User: What chemical problem does this site pose for a nanobody? The target is a winged helix-turn-helix domain-containing protein from Thermofilum.

Target sequence: MSRKTKKEEPRSQPAADLTRFFAQPPEQPAVSQPLLSEEIERAVLNYIRRKGRVAKSELYKWSKDSGIKPAAFYNAVTSLLSKGLISRSFDPEKEEYIFSAK

Starting nanobody: EVQLLESGGGLVQAGDSLRLSCAASGRTFRIDAMGWFRQAPGKEREFVAAIFLRGGSTYYADSVKGRFTISRDNAKNTVYLQMNSLKPEDTAIYYCAADLFPSAPLVSVPELWHYWGQGTQVTVSS

Here is the predicted structure of the unmutated complex.
């Protein structure tokens, strides 16, 4: 038969329709977008839990070193905030948001 | 969810002043910083100025300090960029941006700003 494995299908035939800059299509399975987002969200939550408190600058550096793209990073943090799994506070001395596990 | 609309761009001569506006609409209660970036042809998008809405702190790129001022009007969810002593080097598309949880060390990093406007052209002739 064709393909032995379930390869993800390429996307982005119409590059002009993409809202984001293309760089290249993601290699994600076409059916599992929410699953990848949930895995990233858990990784972010686990890191915040291990730190207890972490400044946005430190969290971003870790996420970048972990291969998490900026859009996925923002989506994960936003989702965790809306679910109440983390909280945010502004540190006026550092002038940045700090995230804390709940 | 949040939309940003820039206005006030145009063609001016070196030494002139120009005031840009950025109106935020939608779920604006979640926005804690707004700012301006610019992009000249063939260059990467660069930071211009930002204002943190909780404390009012402002940040500027070195190239615009003393000439540009960012300010806000809370009653209209609007941020302004007053640009004085314009130079041909200031020619660019100016983009408004907004962030939900800003970080001063990262203010100049464009990919960490969550919402973007469509941009307004500023052209400064010599």
């Amino acid at each position: 038969m064709s393909r032995k494995t379930k390869k993800e299908e390429p996307r982005s035939q119409p590059a002009a329709d993409l809202t984001r800059f293309f760089a290249q299509p993601p290699e994600q399975p076409a059916v599992s977008q929410p699953l990848l987002s949930e895995e990233i969200e858990r990784a972010v939550l686990n890191y915040i839990r291990r730190k207890g408190r972490v400044a946005k600058s430190e969290l971003y550096k870790w996420s970048k070193d972990s291969g998490i793209k900026p859009a996925a990073f923002y989506n994960a943090v936003t989702s965790l905030l809306s679910k109440g799994l983390i909280s945010r506070s502004f540190d006026p001395e550092k002038e940045e948001y700090i995230f804390s596990a709940k | 969810e949040v939309q940003l609309l820039e206005s006030g761009g145009g063609l001016v001569q070196a030494g002139d002043s120009l005031r840009l506006s950025c109106a935020a609409s939608g779920r604006t209660f979640r926005i804690d910083a707004m700012g301006w970036f610019r992009q000249a042809p063939g260059k990467e998008r660069e930071f211009v100025a930002a204002i943190f809405l909780r404390g009012g702190s402002t940040y500027y790129a070195d190239s615009v300090k003393g000439r540009f001022t960012i300010s806000r009007d809370n009653a209209k969810n609007t941020v302004y960029l007053q640009m004085n002593s314009l130079k041909p080097e200031d020619t660019a598309i100016y983009y408004c941006a907004a962030d939900l949880f800003p970080s001063a060390p990262l203010v100049s990093v464009p990919e960490l700003w969550h919402y973007w406007g469509q941009g307004t052209q500023v052209t400064v002739s010599s």

Reply: The site mixes oily and charged groups, so a binder has to cover the first without leaving the second unpaired. The target's helices present Y60, F73, Y74, V77 and L81 along with the positive K56, while its strands present F90, Y97 and the negative E95 and E96. The nanobody meets them mainly with CDR3, whose F101 lies against both helix and strand residues.

All structures and outcomes here are computed, and none is measured. Numbering runs sequentially along each chain, with no antibody scheme.

User: What does D99->I in the nanobody's CDR3 do?

Reply: It is expected to reduce affinity greatly. D99 forms a salt bridge with target K56, and with isoleucine no reliable binding arrangement emerges. An oily side chain probably leaves that lysine without a charge partner.

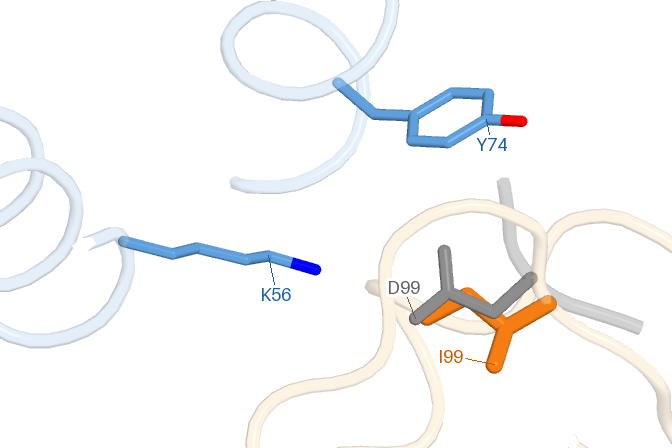
D99->I near target K56 and Y74, with the old side chain gray, the new one orange and target residues blue. These views use one predicted model apiece and draw its polar contacts as dashes; some don't hold up in repeat predictions, and the text doesn't count them.

User: And P105->G, further along CDR3?

Reply: This design is predicted to bind more weakly. Proline rests against target S57 and E96, whereas glycine keeps no steady contact. The backbone hydrogen bond from binder P102 to target Y97 also disappears, suggesting that the rigid ring helps shape the loop.

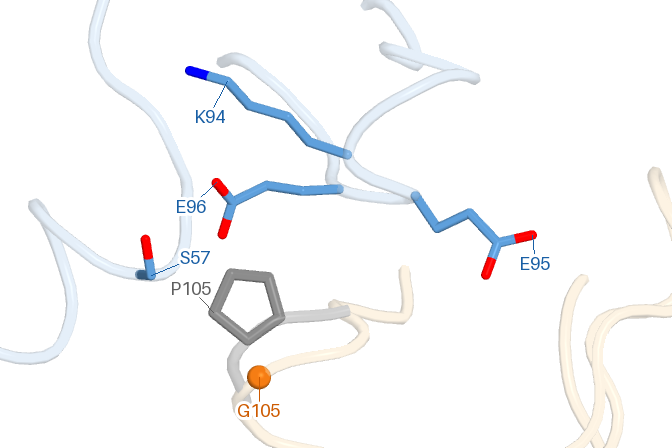
P105->G with target S57, K94, E95 and E96.

User: How does D32->F in CDR1 fare?

Reply: Predicted affinity is about the same. Aspartate touches and hydrogen-bonds to target Y97, while phenylalanine only grazes Y97 and R88. That hydrogen bond appears dispensable.

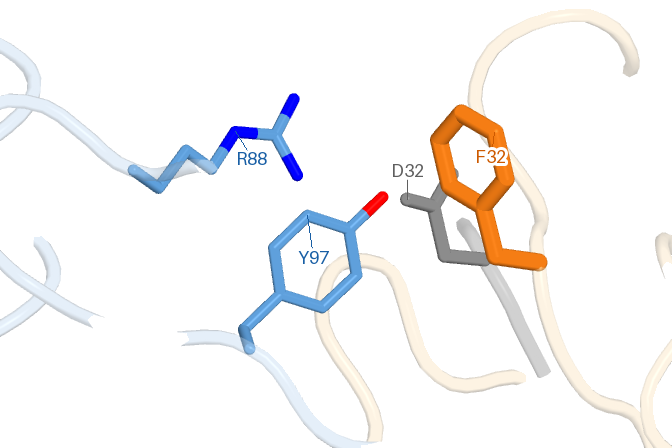
D32->F with target R88 and Y97.

User: What about L100->Y in CDR3?

Reply: No real change in affinity is expected, although the nanobody shifts on the target. Both residues hydrogen-bond to target R88 through their backbone, which may explain why the side chain matters little.

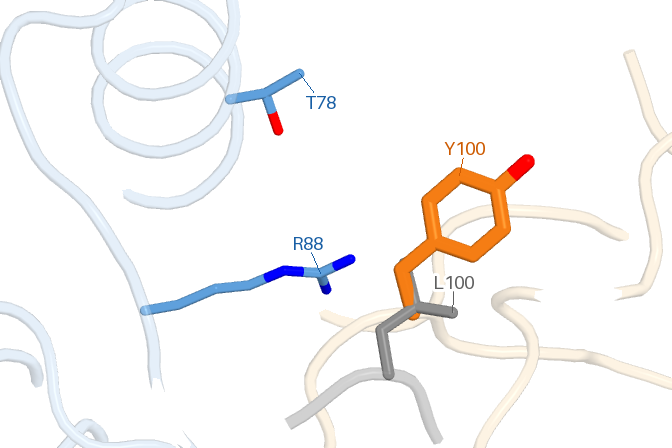
L100->Y with target T78 and R88.

User: What happens with E111->T in the same loop?

Reply: The substitution is expected to reduce affinity. Glutamate lies against target P70, but threonine merely brushes P70 and Y74. Its branched shape or lack of charge could be responsible.

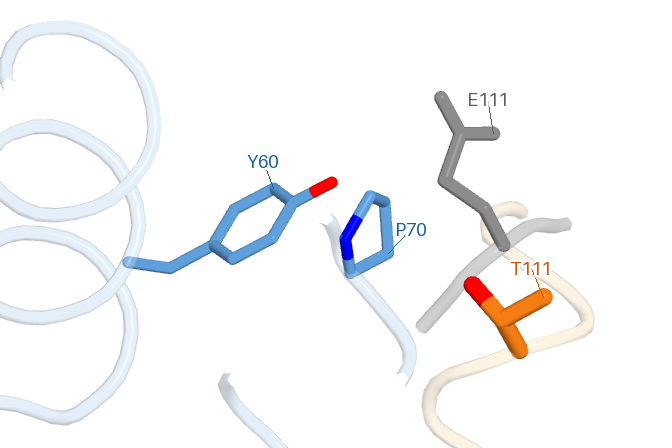
E111->T with target Y60 and P70.

User: And D99->E?

Reply: This one is expected to enhance affinity. Both acids form the salt bridge with target K56, so the contact itself does not explain the gain, though the extra methylene may allow a more comfortable geometry. This becomes the best design so far, and E99 is carried forward.

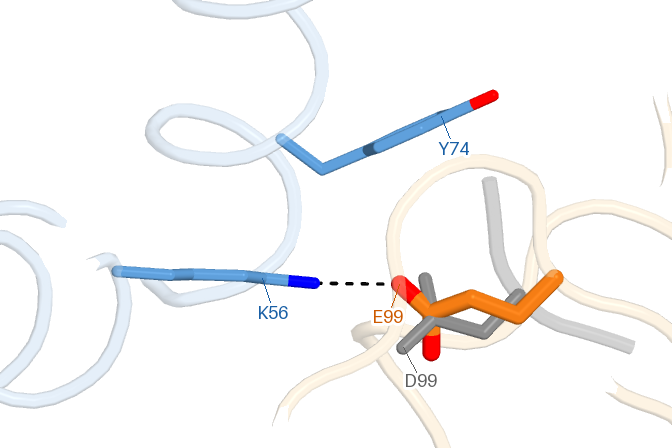
D99->E with target K56 and Y74.

User: On that design, what does E111->D do?

Reply: Predicted binding holds about steady, so E111 stays. Aspartate still sits against target P70. Since this shorter acid is tolerated and threonine is not, the carboxylate may matter more than length, although no salt bridge is seen.

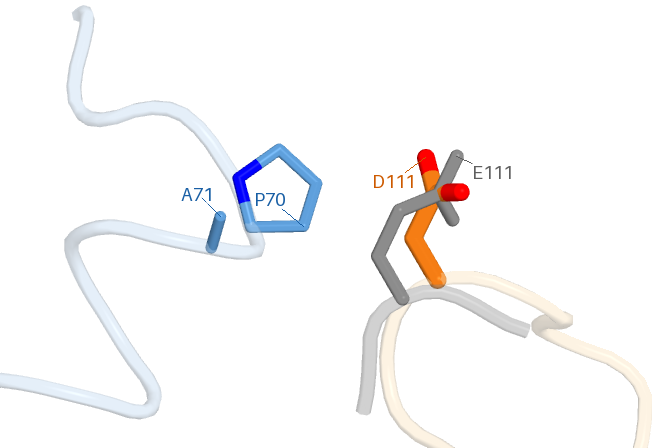
E111->D with target P70 and A71.

User: How about H114->Y in CDR3?

Reply: Affinity is expected to stay much the same, and histidine is retained. In the best design so far, H114 touches and hydrogen-bonds to target Y74. Tyrosine keeps only the packing, while binder E99 gains both kinds of contact with Y74, perhaps an even trade.

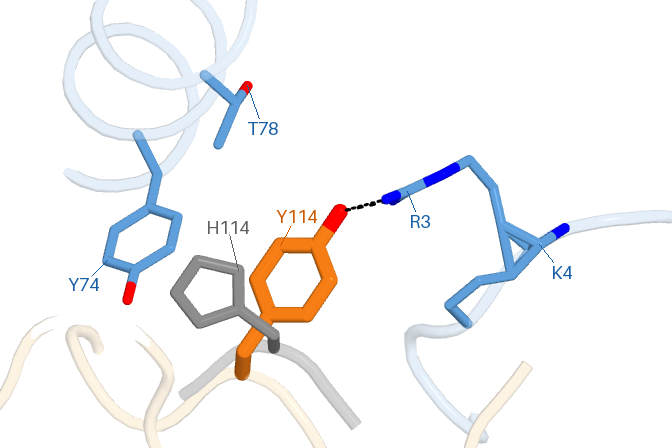
H114->Y with target R3, K4, Y74 and T78.

User: What does L106->Q do in that loop?

Reply: The nanobody is predicted to bind more weakly. Leucine nestles against target K56, S57 and Y60. Glutamine keeps the latter two and hydrogen-bonds to the S57 backbone, but loses K56, and binder P105 parts from target S57. The new polar bond apparently cannot replace the hydrophobic fit.

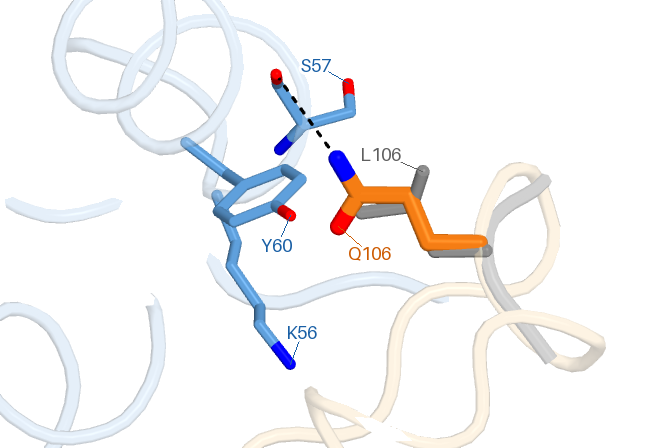
L106->Q with target K56, S57 and Y60, the old binder laid onto the new pose.

User: And L112->R, also in CDR3?

Reply: A large drop in affinity is predicted. Leucine lies on the rings of target Y60 and F73, and the arginine design has no dependable placement. Burying a charge against this aromatic patch is likely costly.

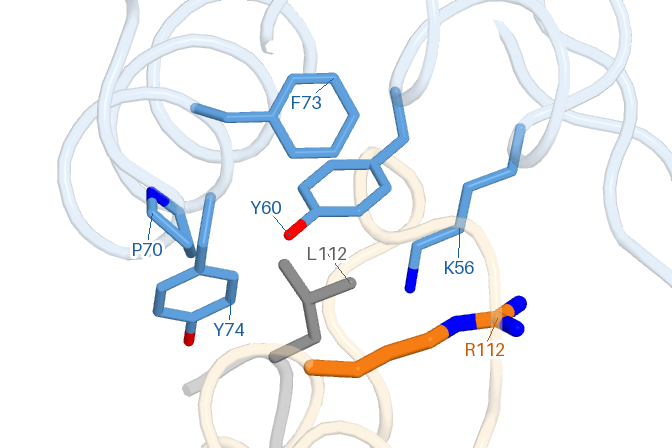
L112->R with target K56, Y60, P70, F73 and Y74, the variant laid onto the earlier design's pose.

User: How does S103->V in CDR3 come out?

Reply: It is predicted to bind far more weakly. Serine fits against target K56 and E96 and hydrogen-bonds to E96. Valine, which yields no convincing complex, lacks the hydroxyl and adds bulk, and either could be the cause.

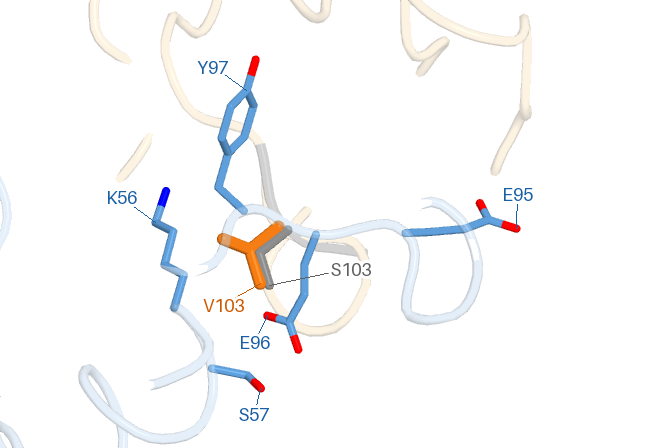
S103->V with target K56, S57, E95, E96 and Y97, the variant laid onto the earlier design's pose.

User: What about S103->K?

Reply: Lysine is also expected to reduce affinity sharply, with the binding arrangement again uncertain. It could in principle pair with target E96, but it is much longer than serine and would bring a positive charge near target K56.

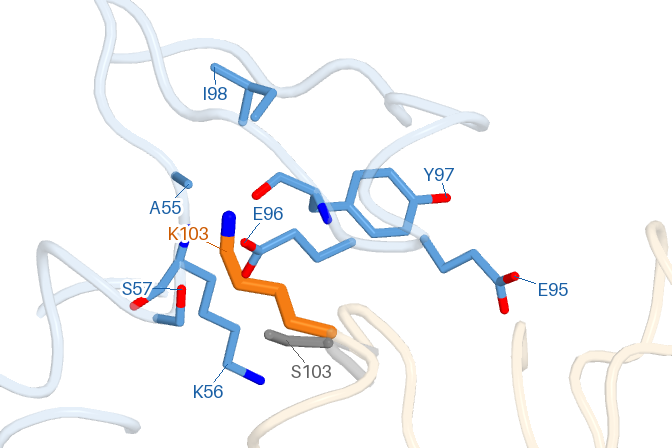
S103->K with target A55, K56, S57, E95, E96, Y97 and I98, the variant laid onto the earlier design's pose.

User: And S103->H?

Reply: Much weaker binding is predicted here too, with no trustworthy pose. Histidine can donate a hydrogen bond, yet that ability is not enough. Valine, lysine and histidine differ chemically but are all larger than serine, which points to limited room beside target K56 and E96.

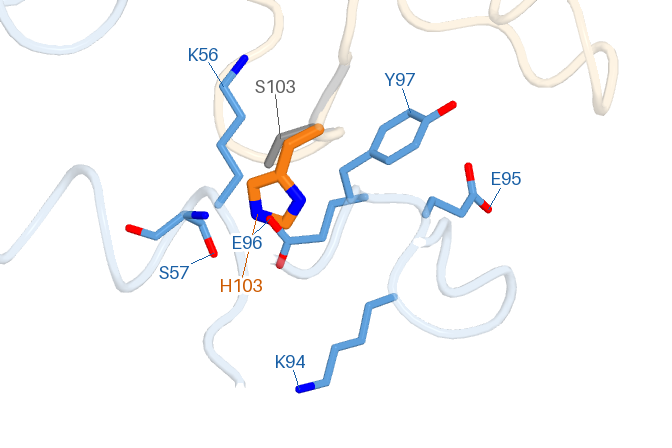
S103->H with target K56, S57, K94, E95, E96 and Y97, the variant laid onto the earlier design's pose.

User: In CDR2, what does F52->W do?

Reply: Expected affinity is essentially unchanged, so F52 remains. Phenylalanine leans on target F90 and E95. Tryptophan keeps F90 and hydrogen-bonds to the E95 backbone, while binder F101 loses touch with target V77. These changes may offset each other.

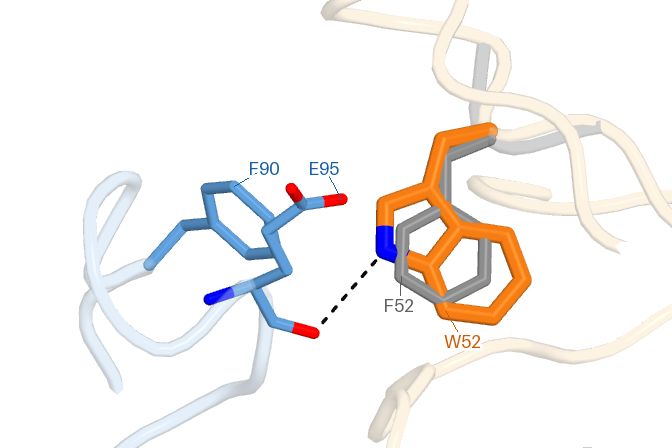
F52->W with target F90 and E95, the old binder laid onto the new pose.

User: Back in CDR3, how does H114->K fare?

Reply: The design is predicted to bind more tightly. Lysine keeps histidine's packing on target Y74 without its hydrogen bond, and binder E99 now touches and hydrogen-bonds to Y74. Tyrosine produces the same rearrangement with no predicted gain, so those contacts alone are not the explanation. Lysine's flexibility or charge may contribute. This is now the best design so far, carrying E99 and K114.

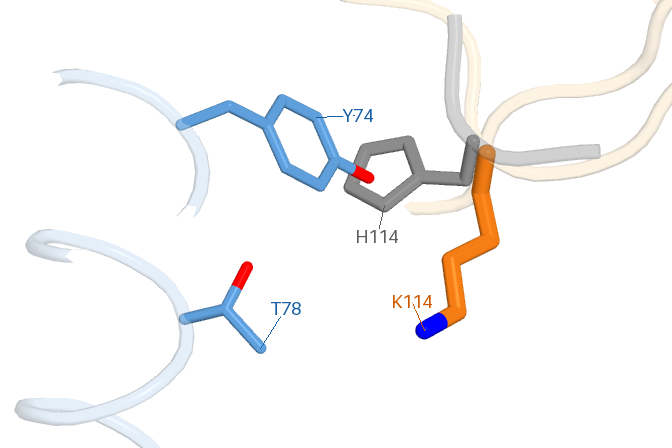
H114->K with target Y74 and T78.

User: With K114 in place, what does E99->D do?

Reply: Going back to aspartate is expected to reduce affinity. The salt bridge to target K56 and hydrogen bond to Y74 survive, but the packing on Y74 goes, as does binder V109's contact with target Y60. Glutamate's extra length seems useful with either histidine or lysine at binder position 114, and it stays.

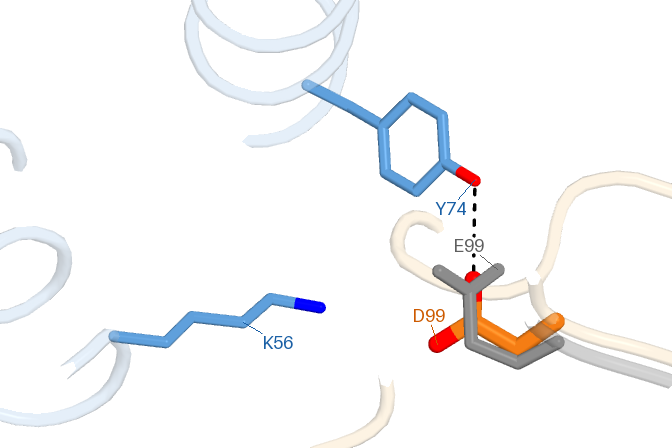
E99->D with target K56 and Y74.

User: What about P102->G in CDR3?

Reply: Predicted affinity falls steeply. Proline rests on target Y97, and their backbones share a hydrogen bond, whereas glycine only skims target E95, E96 and Y97. Binder F52 also loses target F90 and E95, and binder E99 loses its hydrogen bond to Y74. Such widespread losses suggest that proline braces the loop for the rest of the interface.

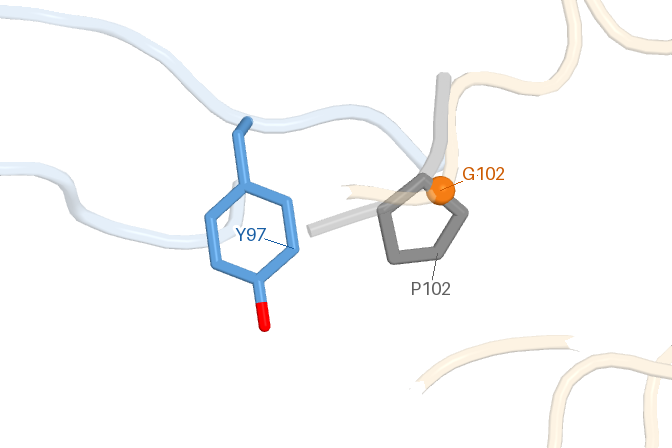
P102->G with target Y97.

User: And L106->K?

Reply: This substitution is expected to reduce affinity substantially. Lysine still touches target S57 and Y60 but loses K56, which binder L112 now contacts. Glutamine gives up the same contact, and lysine's larger penalty may reflect repulsion from K56.

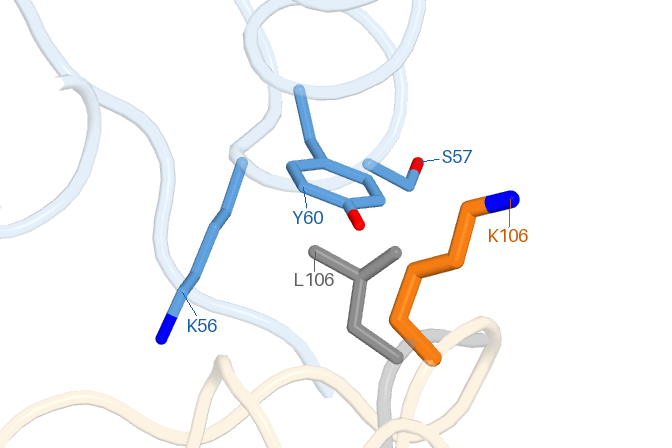
L106->K with target K56, S57 and Y60.

User: Which design is best overall?

Reply: The one with D99->E/H114->K. It is predicted to bind far more tightly than the starting nanobody, and its interface is modelled with confidence.

Final sequence: EVQLLESGGGLVQAGDSLRLSCAASGRTFRIDAMGWFRQAPGKEREFVAAIFLRGGSTYYADSVKGRFTISRDNAKNTVYLQMNSLKPEDTAIYYCAAELFPSAPLVSVPELWKYWGQGTQVTVSS

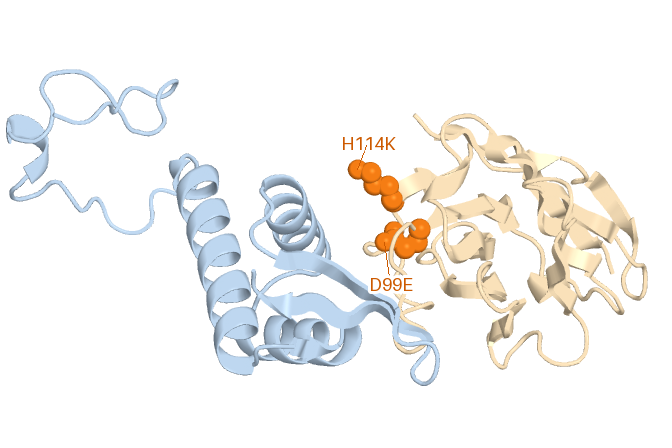
The final complex, with the target pale blue, the binder pale orange and the side chains changed by D99->E/H114->K as orange spheres.

User: What does this target want from a binder?

Reply: The predictions favor a well-braced CDR3 that surrounds target K56 and covers the nearby aromatic rings. Binder position 99 calls for an acid, preferably glutamate, which pairs with K56 and reaches Y74. At binder position 114, lysine is preferred over histidine or tyrosine. The leucines at 106 and 112 suit the surface around target Y60 and F73.

Binder P102 and P105 appear to hold the loop along the target's strand, with the small S103 between them bonding to target E96. Binder F101 contacts a broad pocket including target Y74, V77, L81, Y97 and F99, though no substitution tests its importance. Either acid serves at binder position 111, and positions 32, 52 and 100 accept the aromatic replacements tried without predicted gain.

In the binder, the predictions argue against removing the acid at 99 or 111, replacing either proline with glycine, enlarging S103, or putting polar or positive side chains where L106 and L112 meet the target.